Researcher: The target is a DUF3501 family protein from an Ignavibacteria bacterium, possibly just one domain of it.

Target: MKKISFSELKNIYDYEKVRIEFRNQIIKIKKNRRIQIGNNITLVFENRETVIFQVQEMMRLEKLVDRKLIQQEIDIYNQLIPEKNQLCATMLIEIQERQYIKPILDSLSGLNDKCVFLEFDNEKVEPIFDQGQLTDGRVSAVQYLTFSLSKNQKEKFIRLGSDPKILIDHKNYTAESPFTEEMKKVLIEDLLSEE

Starting minibinder, 87 residues: MSDYELTIEFERDDEDRDLTVTATVTYDDEEKTLDLEARFDIERISRADIRKEFWDILEDYLDDEDLDRIMNDVNERVNAFLDAFED

Predicted complex (target, then binder):
């Protein structure tokens, strides 16, 4: 997918005029980009619109008007834009009512190493966790995942009946979740988009 | 409007070179509590990373009005910490 440029963004004053409508569009887009795996882990697959929304919201919160500062935000968030043959997801580690996050995070140490997979048609793709990772394998409540598919894996993913799922296989957390047909369609469109 | 309470703590660990940001949000007239813990490499930290983590988690629990109020509070506290951190 094409990276976001400064010219695509509204300044904070113009953004305010369209914000509610844009937010409602993003809610609809995310419906088919979210997948929950077990009780505490959700992936949200990113595209250009979800990333533009994040940049616009951060500009609004910071009241950014300086082009240099806005470009810094753009550069940070452009890391979430899938490149060719990639899928990018935000992983959320969330709690249920009356749970505490710290025990859950501590129990998931090492989640970034051979525990999370995208599986389809006998292929198994391990993502790269692309955030300022702690060297001891501790995890944060939010992680950013990049799934890189080979050309052959992309062809297998797109096939009818490939049955994609997310698998988590960690000693303290084992779960899997299949994609809905709608989610698979949306992510196929992402993989087929031109750069 | 519904009352909320936000507690944020920033813990710097120079030996392990990390920053831990812990927060507790009480919302829905103090009937619900949410814990957050974010862990960052102290040499790679940015205010955008902290805000995005809070936003991404809180968006799932809060409606737009509460999210907007609480995120403005979060942003003020994050900016105050980071401004002092540069000194």
């Amino acid at each position: 997918m094409k990276k976001i440029s400064f010219s695509e963004l509204k300044n904070i004053y113009d953004y305010e005029k369209v914000r509610i409508e844009f937010r409602n569009q993003i809610i609809k887009i995310k419906k088919n980009r979210r997948i929950q795996i077990g009780n505490n882990i959700t992936l949200v697959f990113e595209n250009r619109e979800t990333v533009i929304f994040q940049v616009q919201e951060m500009m609004r919160l910071e009241k950014l008007v300086d082009r240099k500062l806005i470009q810094q935000e753009i550069d940070i968030y452009n890391q979430l834009i899938p490149e060719k043959n990639q899928l990018c997801a935000t992983m959320l580690i969330e709690i249920q009512e009356r749970q505490y996050i710290k025990p859950i995070l501590d129990s998931l140490s090492g989640l970034n190493d051979k525990c999370v997979f995208l599986e389809f048609d006998n292929e198994k793709v391990e993502p790269i966790f692309d955030q300022g990772q702690l060297t001891d394998g501790r995890v944060s409540a939010v992680q950013y995942l990049t799934f890189s598919l080979s050309k052959n894996q992309k062809e297998k993913f797109i096939r009818l009946g490939s049955d994609p799922k997310i698998l988590i296989d960690h000693k303290n957390y084992t779960a899997e979740s299949p994609f809905t047909e709608e989610m698979k369609k949306v992510l196929i469109e992402d993989l087929l988009s031109e750069e | 409007m519904s009352d909320y309470e936000l507690t944020i703590e920033f813990e710097r660990d120079d030996e392990d070179r990390d920053l831990t940001v812990t927060a507790t949000v009480t919302y829905d007239d103090e009937e619900k509590t949410l814990d957050l813990e974010a862990r960052f490499d102290i040499e790679r930290i940015s205010r955008a990373d902290i805000r995005k983590e809070f936003w991404d988690i809180l968006e799932d629990y809060l409606d737009d009005e509460d999210l907007d109020r609480i995120m403005n509070d979060v942003n003020e506290r994050v900016n105050a910490f980071l401004d002092a951190f540069e000194d």

What is the site like?

Modeller: It spans target helices bearing R19, R23, K30 and L61, a strand surface around L92 and V142, and a loop including G132 to S140. The structures are computed, so every effect on binding is a prediction, not a measurement.

Researcher: What does the first round's replacement, D41P in the binder's third strand, do?

Modeller: It ranks better and becomes the baseline. Aspartate only grazes target G132 and L134, whereas proline packs against L134. Its nonpolar ring plausibly suits that leucine, although contacts also shift elsewhere.

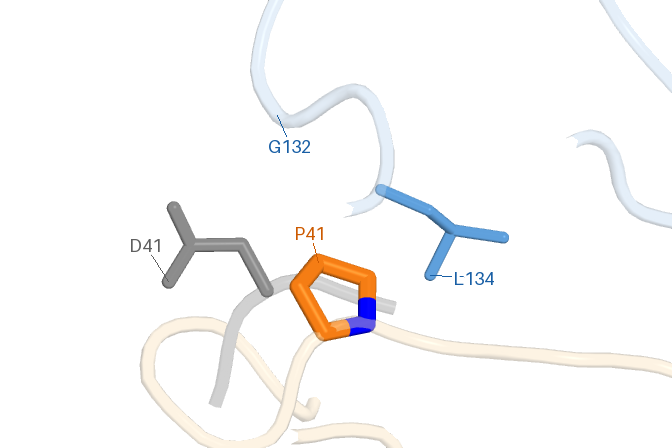
D41P beside target G132 and L134, with the old side chain gray, the new one orange and target residues blue. Dashes in these pictures mark polar contacts in a single prediction; some don't hold up in repeat predictions, and the text doesn't count them.

Researcher: And R51K+D56A+N75I, in the binder's helices?

Modeller: This is a better predicted binder, and all three carry forward. K51 keeps the salt bridge to target E62 but loses that to E73, and A56 gives up a hydrogen bond to target Y144. I75 trades a hydrogen bond for packing on target E62 while staying against L61. Nonpolar contact may compensate, but no replacement is isolated.

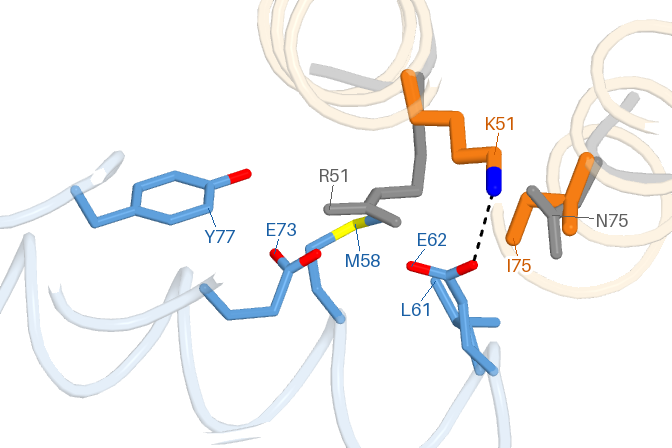
R51K and N75I near target M58, L61, E62 and E73.

Researcher: What about A38L+I57Y+D68T, in strand 3 and both helices?

Modeller: The modelled interaction gets stronger, making this the baseline. L38 reaches target V142, which alanine does not, and Y57 adds target E94 to its contacts with A141 and V142. T68 replaces a salt bridge to target R60 with a hydrogen bond and removes a negative charge near target E57. Fuller packing and less repulsion could both contribute.

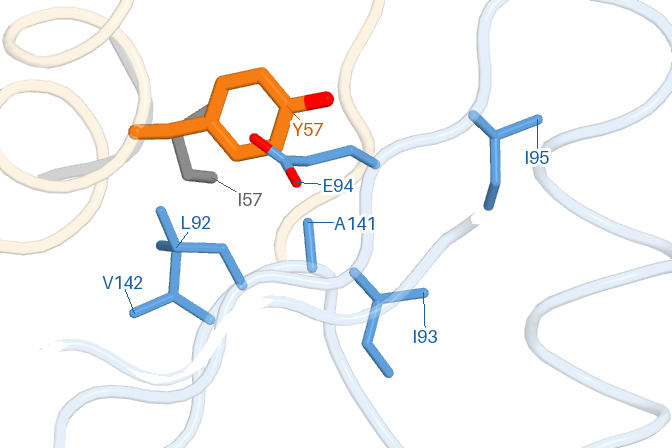
I57Y near target E94, A141 and V142.

Researcher: How does P41T+K51S+A56S fare?

Modeller: It ranks far worse and is discarded. Baseline P41 lies against target G132 to L134, K51 pairs with target E62, and A56 brushes the target's strands. The variant has no reliable placement, so new contacts cannot explain the drop.

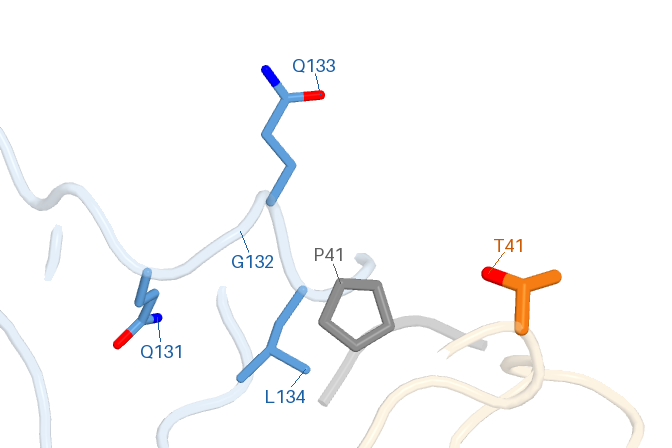
P41T laid onto the earlier design's pose, beside target Q131 to L134.

Researcher: And R17E+L36E+D64E?

Modeller: Predicted affinity is far lower, so the baseline stays. In helix 2, D64 forms salt bridges with target R19 and R23; the longer glutamate touches both but bridges only R19. Strand positions 17 and 36 hardly touch the target either way. The lost bridge may matter, or a charge at 36 may disturb the binder's fold.

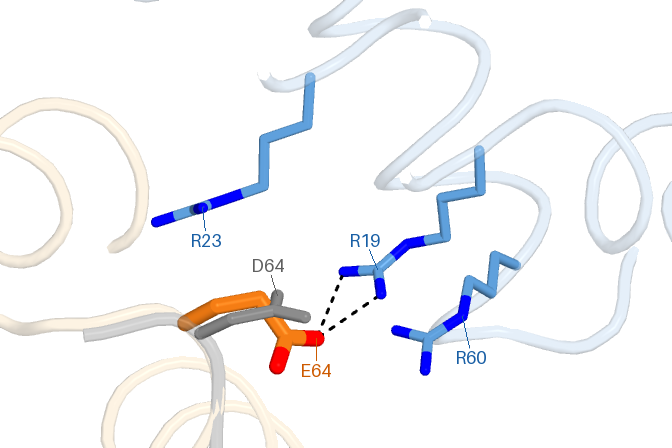
D64E near target R19, R23 and R60.

Researcher: What about D16S, in a binder loop?

Modeller: It ranks about the same and is not adopted. Serine loses the salt bridge to target R138 but retains the packing there and the backbone hydrogen bond to T135. That bridge seems dispensable.

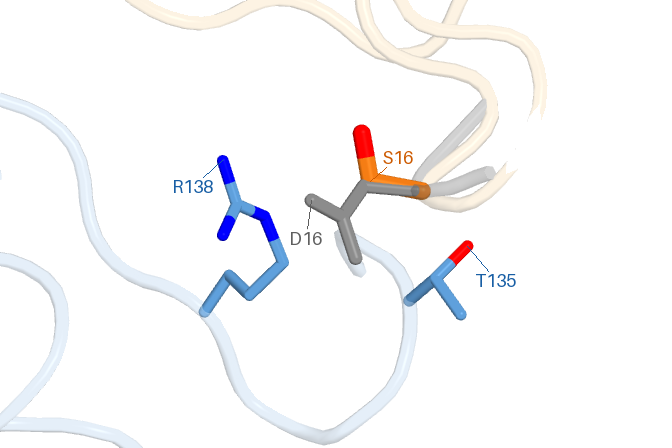
D16S beside target T135 and R138.

Researcher: And R17G+T24A+E59N, in strand 2 and helix 1?

Modeller: Predicted binding is essentially unchanged, as is the baseline. Position 17 loses a faint touch on target T135, A24 loses the hydrogen bond to target R98, and N59 the salt bridge to target K30. These may contribute little, or be offset by new contacts from binder D16 and D18.

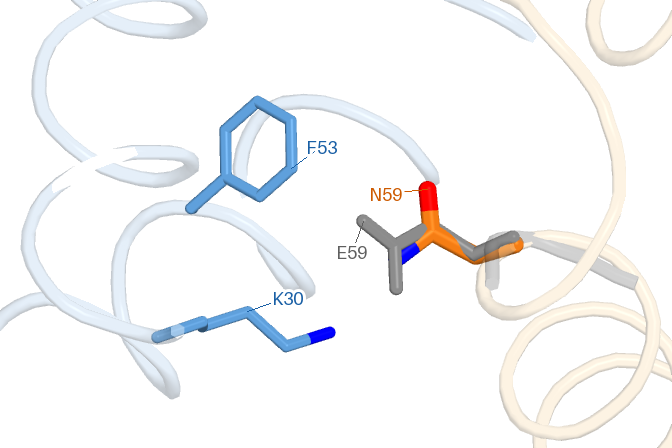
E59N near target K30 and F53.

Researcher: What does K52M do in helix 1?

Modeller: The ranking holds level, so lysine stays. Both side chains rest against target I76, Y77 and Y144, suggesting that a long nonpolar stretch serves here with or without a charge.

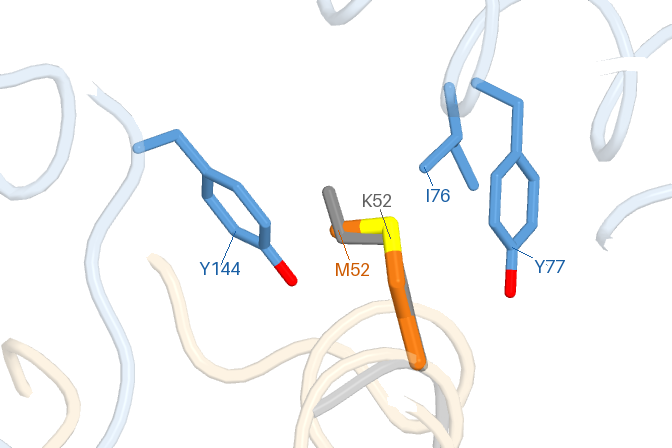
K52M against target I76, Y77 and Y144.

Researcher: And D60E, further along that helix?

Modeller: Predicted affinity is similar, and aspartate is retained. Glutamate preserves the salt bridges to target K30 and R34 and also reaches L92, without evident benefit.

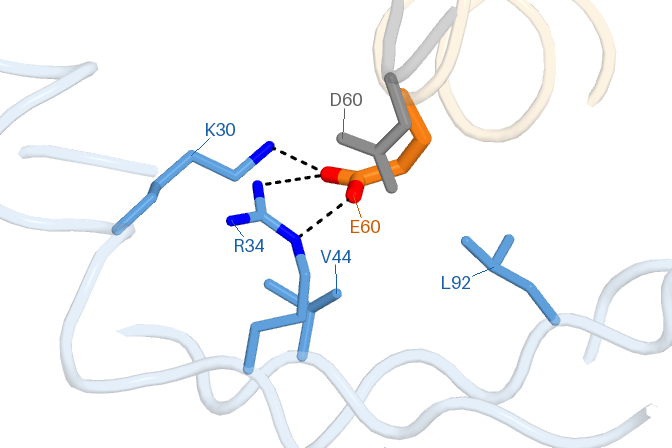
D60E near target K30, R34 and L92.

Researcher: What about W55F, in the same helix?

Modeller: It is a comparable predicted binder and is not kept. Phenylalanine covers target F53, Q54, E57 and L61 as tryptophan does, and adds M58. Either aromatic ring appears to fit.

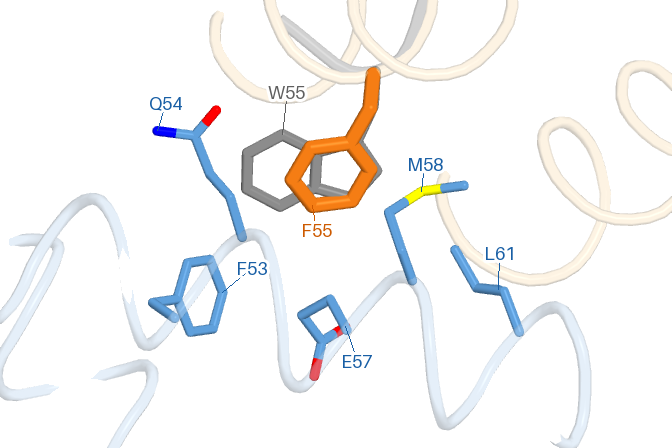
W55F against target F53, Q54, E57, M58 and L61.

Researcher: How does T22L+F40H+E53R fare?

Modeller: The modelled interaction is about as strong, leaving the baseline in place. In the binder's strands, position 22 still meets target R98 and position 40 remains marginal. In helix 1, R53 keeps the packing on target V142 and Y144, adding a salt bridge to D130 and a hydrogen bond to V142's backbone. These additions bring no net gain.

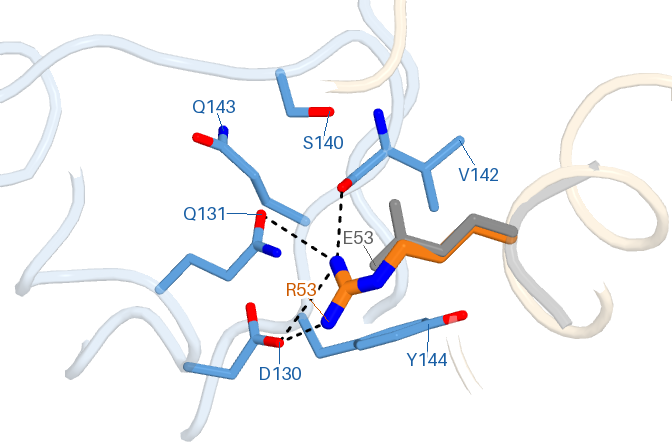
E53R near target D130, Q131, V142 and Y144.

Researcher: And D35N+P41E+Y57H?

Modeller: This is a poorer predicted binder and is dropped. N35 gains a hydrogen bond to target Q96, E41 gains them to target Q133 and T135, and H57 gains one to target I93 while shifting from E94 to L92. The contacts don't explain the decline, though polar groups pay a price for shedding water.

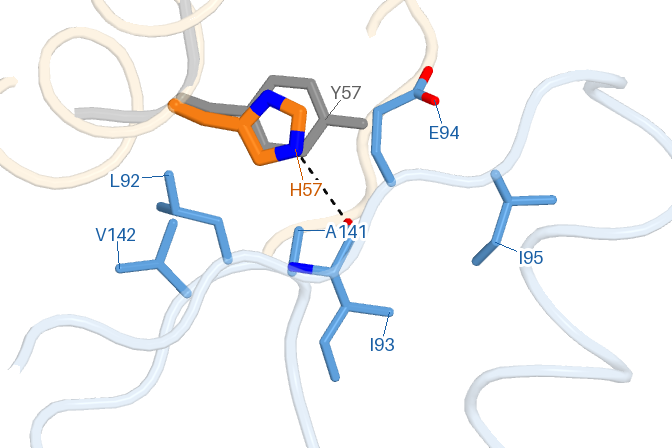
Y57H near target L92, I93, E94 and V142.

Researcher: What about R17L alone, in strand 2?

Modeller: The ranking is essentially unmoved, and arginine remains. Both residues merely skim target T135, which fits the tolerance of glycine here too.

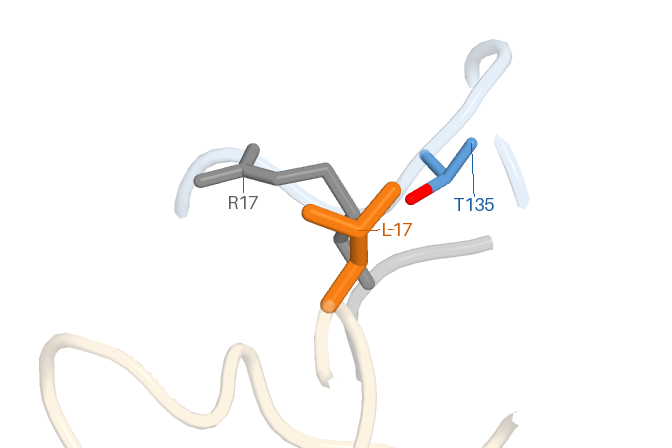
R17L beside target T135.

Researcher: And E37Y+N72Y+I75V, in strand 3 and helix 2?

Modeller: It is predicted to bind worse and is set aside. Y37 keeps the backbone hydrogen bond to target A141 and adds contact with K102. Y72 now packs on target L61, while the shorter V75 loses it. Binder T68 also loses its bond to target R60. The losses may outweigh the added bulk, but the cause is unresolved.

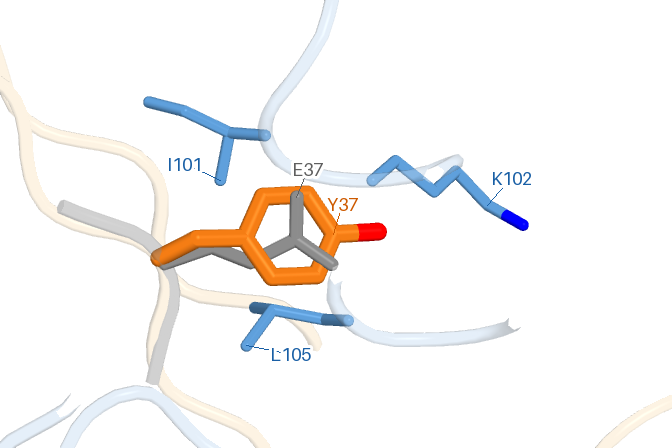
E37Y near target I101, K102 and L105.

Researcher: What does E9M+A23L+F40Y do in the strands?

Modeller: Predicted affinity stays roughly level, so none is kept. M9 loses the salt bridge to target R98, L23 loses alanine's faint contact there, and position 40 still only grazes target L134. These positions look peripheral.

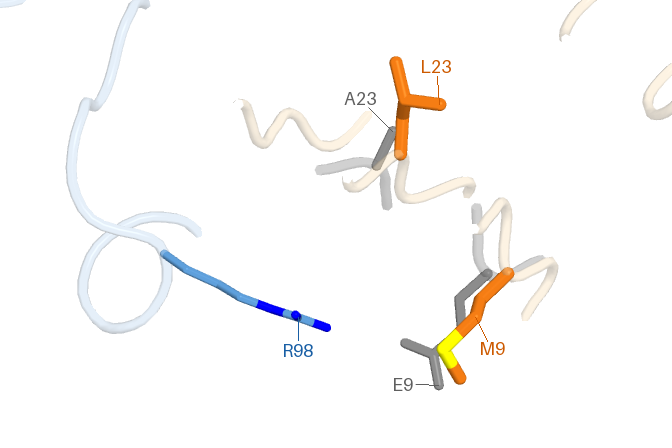
E9M and A23L near target R98.

Researcher: And D60L?

Modeller: It ranks much the same, and the baseline stands. Leucine exchanges the salt bridges to target K30 and R34 for packing on R34, T42 and L92, so charge seems optional here.

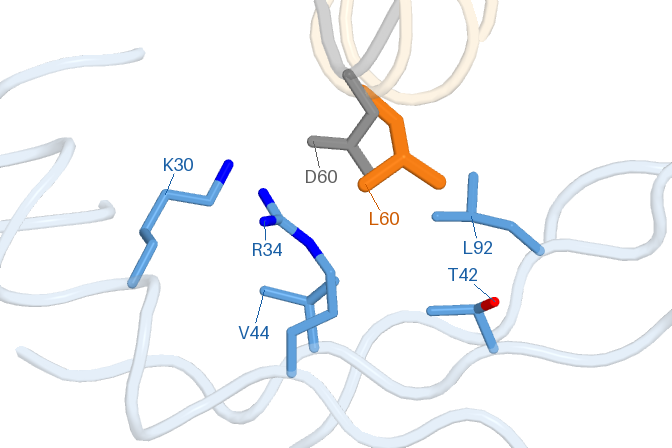
D60L near target K30, R34, T42 and L92.

Researcher: How does E37D+L38Q+A56Y fare?

Modeller: The modelled interaction gets far weaker, so it is rejected. D37 loses target L105 and the backbone bond to A141, and Q38 loses target V142. Y56 goes beyond alanine's light touch, bonding to target E46 and packing on Q54 and T90. Binder R39 also loses contacts, so strand 3 may be loosening, perhaps pushed away by the tyrosine.

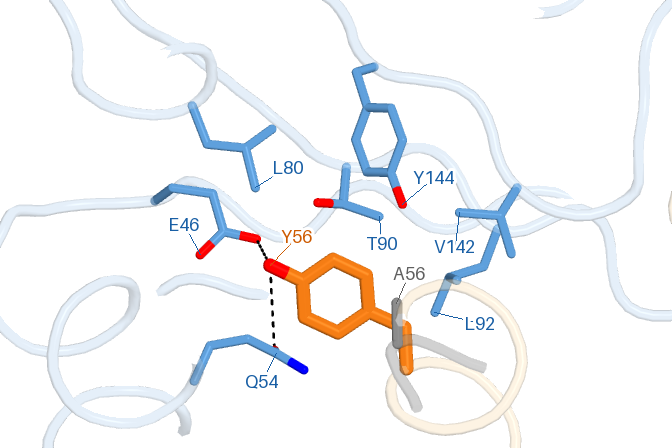
A56Y near target E46, Q54, T90 and L92.

Researcher: And E53N+Y57S+D60G, all in helix 1?

Modeller: Predicted binding is about equal, and the baseline is retained. N53 keeps target V142 but loses Y144, S57 gives up nearly all of tyrosine's packing, and G60 forms no salt bridges. The contacts don't explain this tolerance, which cautions against crediting Y57 for the earlier gain.

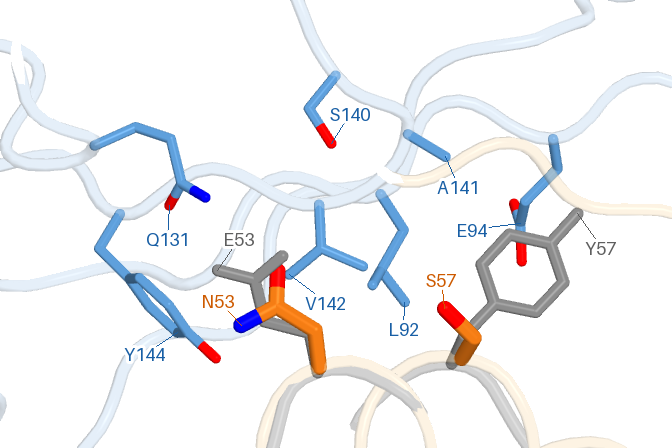
Y57S and E53N near target E94, A141, V142 and Y144.

Researcher: Which design ranks best overall?

Modeller: The one from round three, carrying A38L+D41P+R51K+D56A+I57Y+D68T+N75I. It ranks far better than the start, with a confidently predicted interface.

Final sequence: MSDYELTIEFERDDEDRDLTVTATVTYDDEEKTLDLELRFPIERISRADIKKEFWAYLEDYLDDEDLTRIMNDVIERVNAFLDAFED

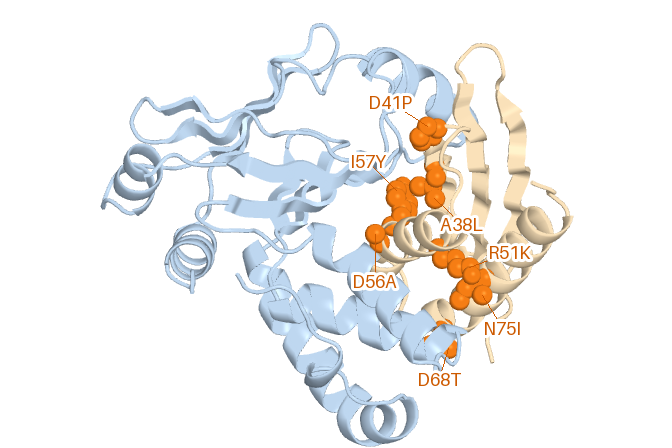
The final complex, with the target pale blue, the binder pale orange and side chains that differ from the start as orange spheres.

Researcher: What does this target want from a binder?

Modeller: The predictions favor a strand held along the target's loop, with binder E37 backbone-bonded to target A141, L38 on target V142, and P41 against target L134. Only that proline's benefit is isolated. Binder R39 pairs with target D106 but is never varied.

In the helices, they favor an aromatic at 55, a long side chain at 52, and isoleucine at 75 against target L61. The best design also has a small alanine at 56, K51 paired with target E62, and D64 between target R19 and R23. Binder positions 16, 53 and 60 look permissive.

They argue against polar replacements at 36, 38 and 41, changing E37 or A56, and lengthening D64, though all that evidence comes from combined replacements. Extra hydrogen bonds or salt bridges do not reliably raise predicted affinity.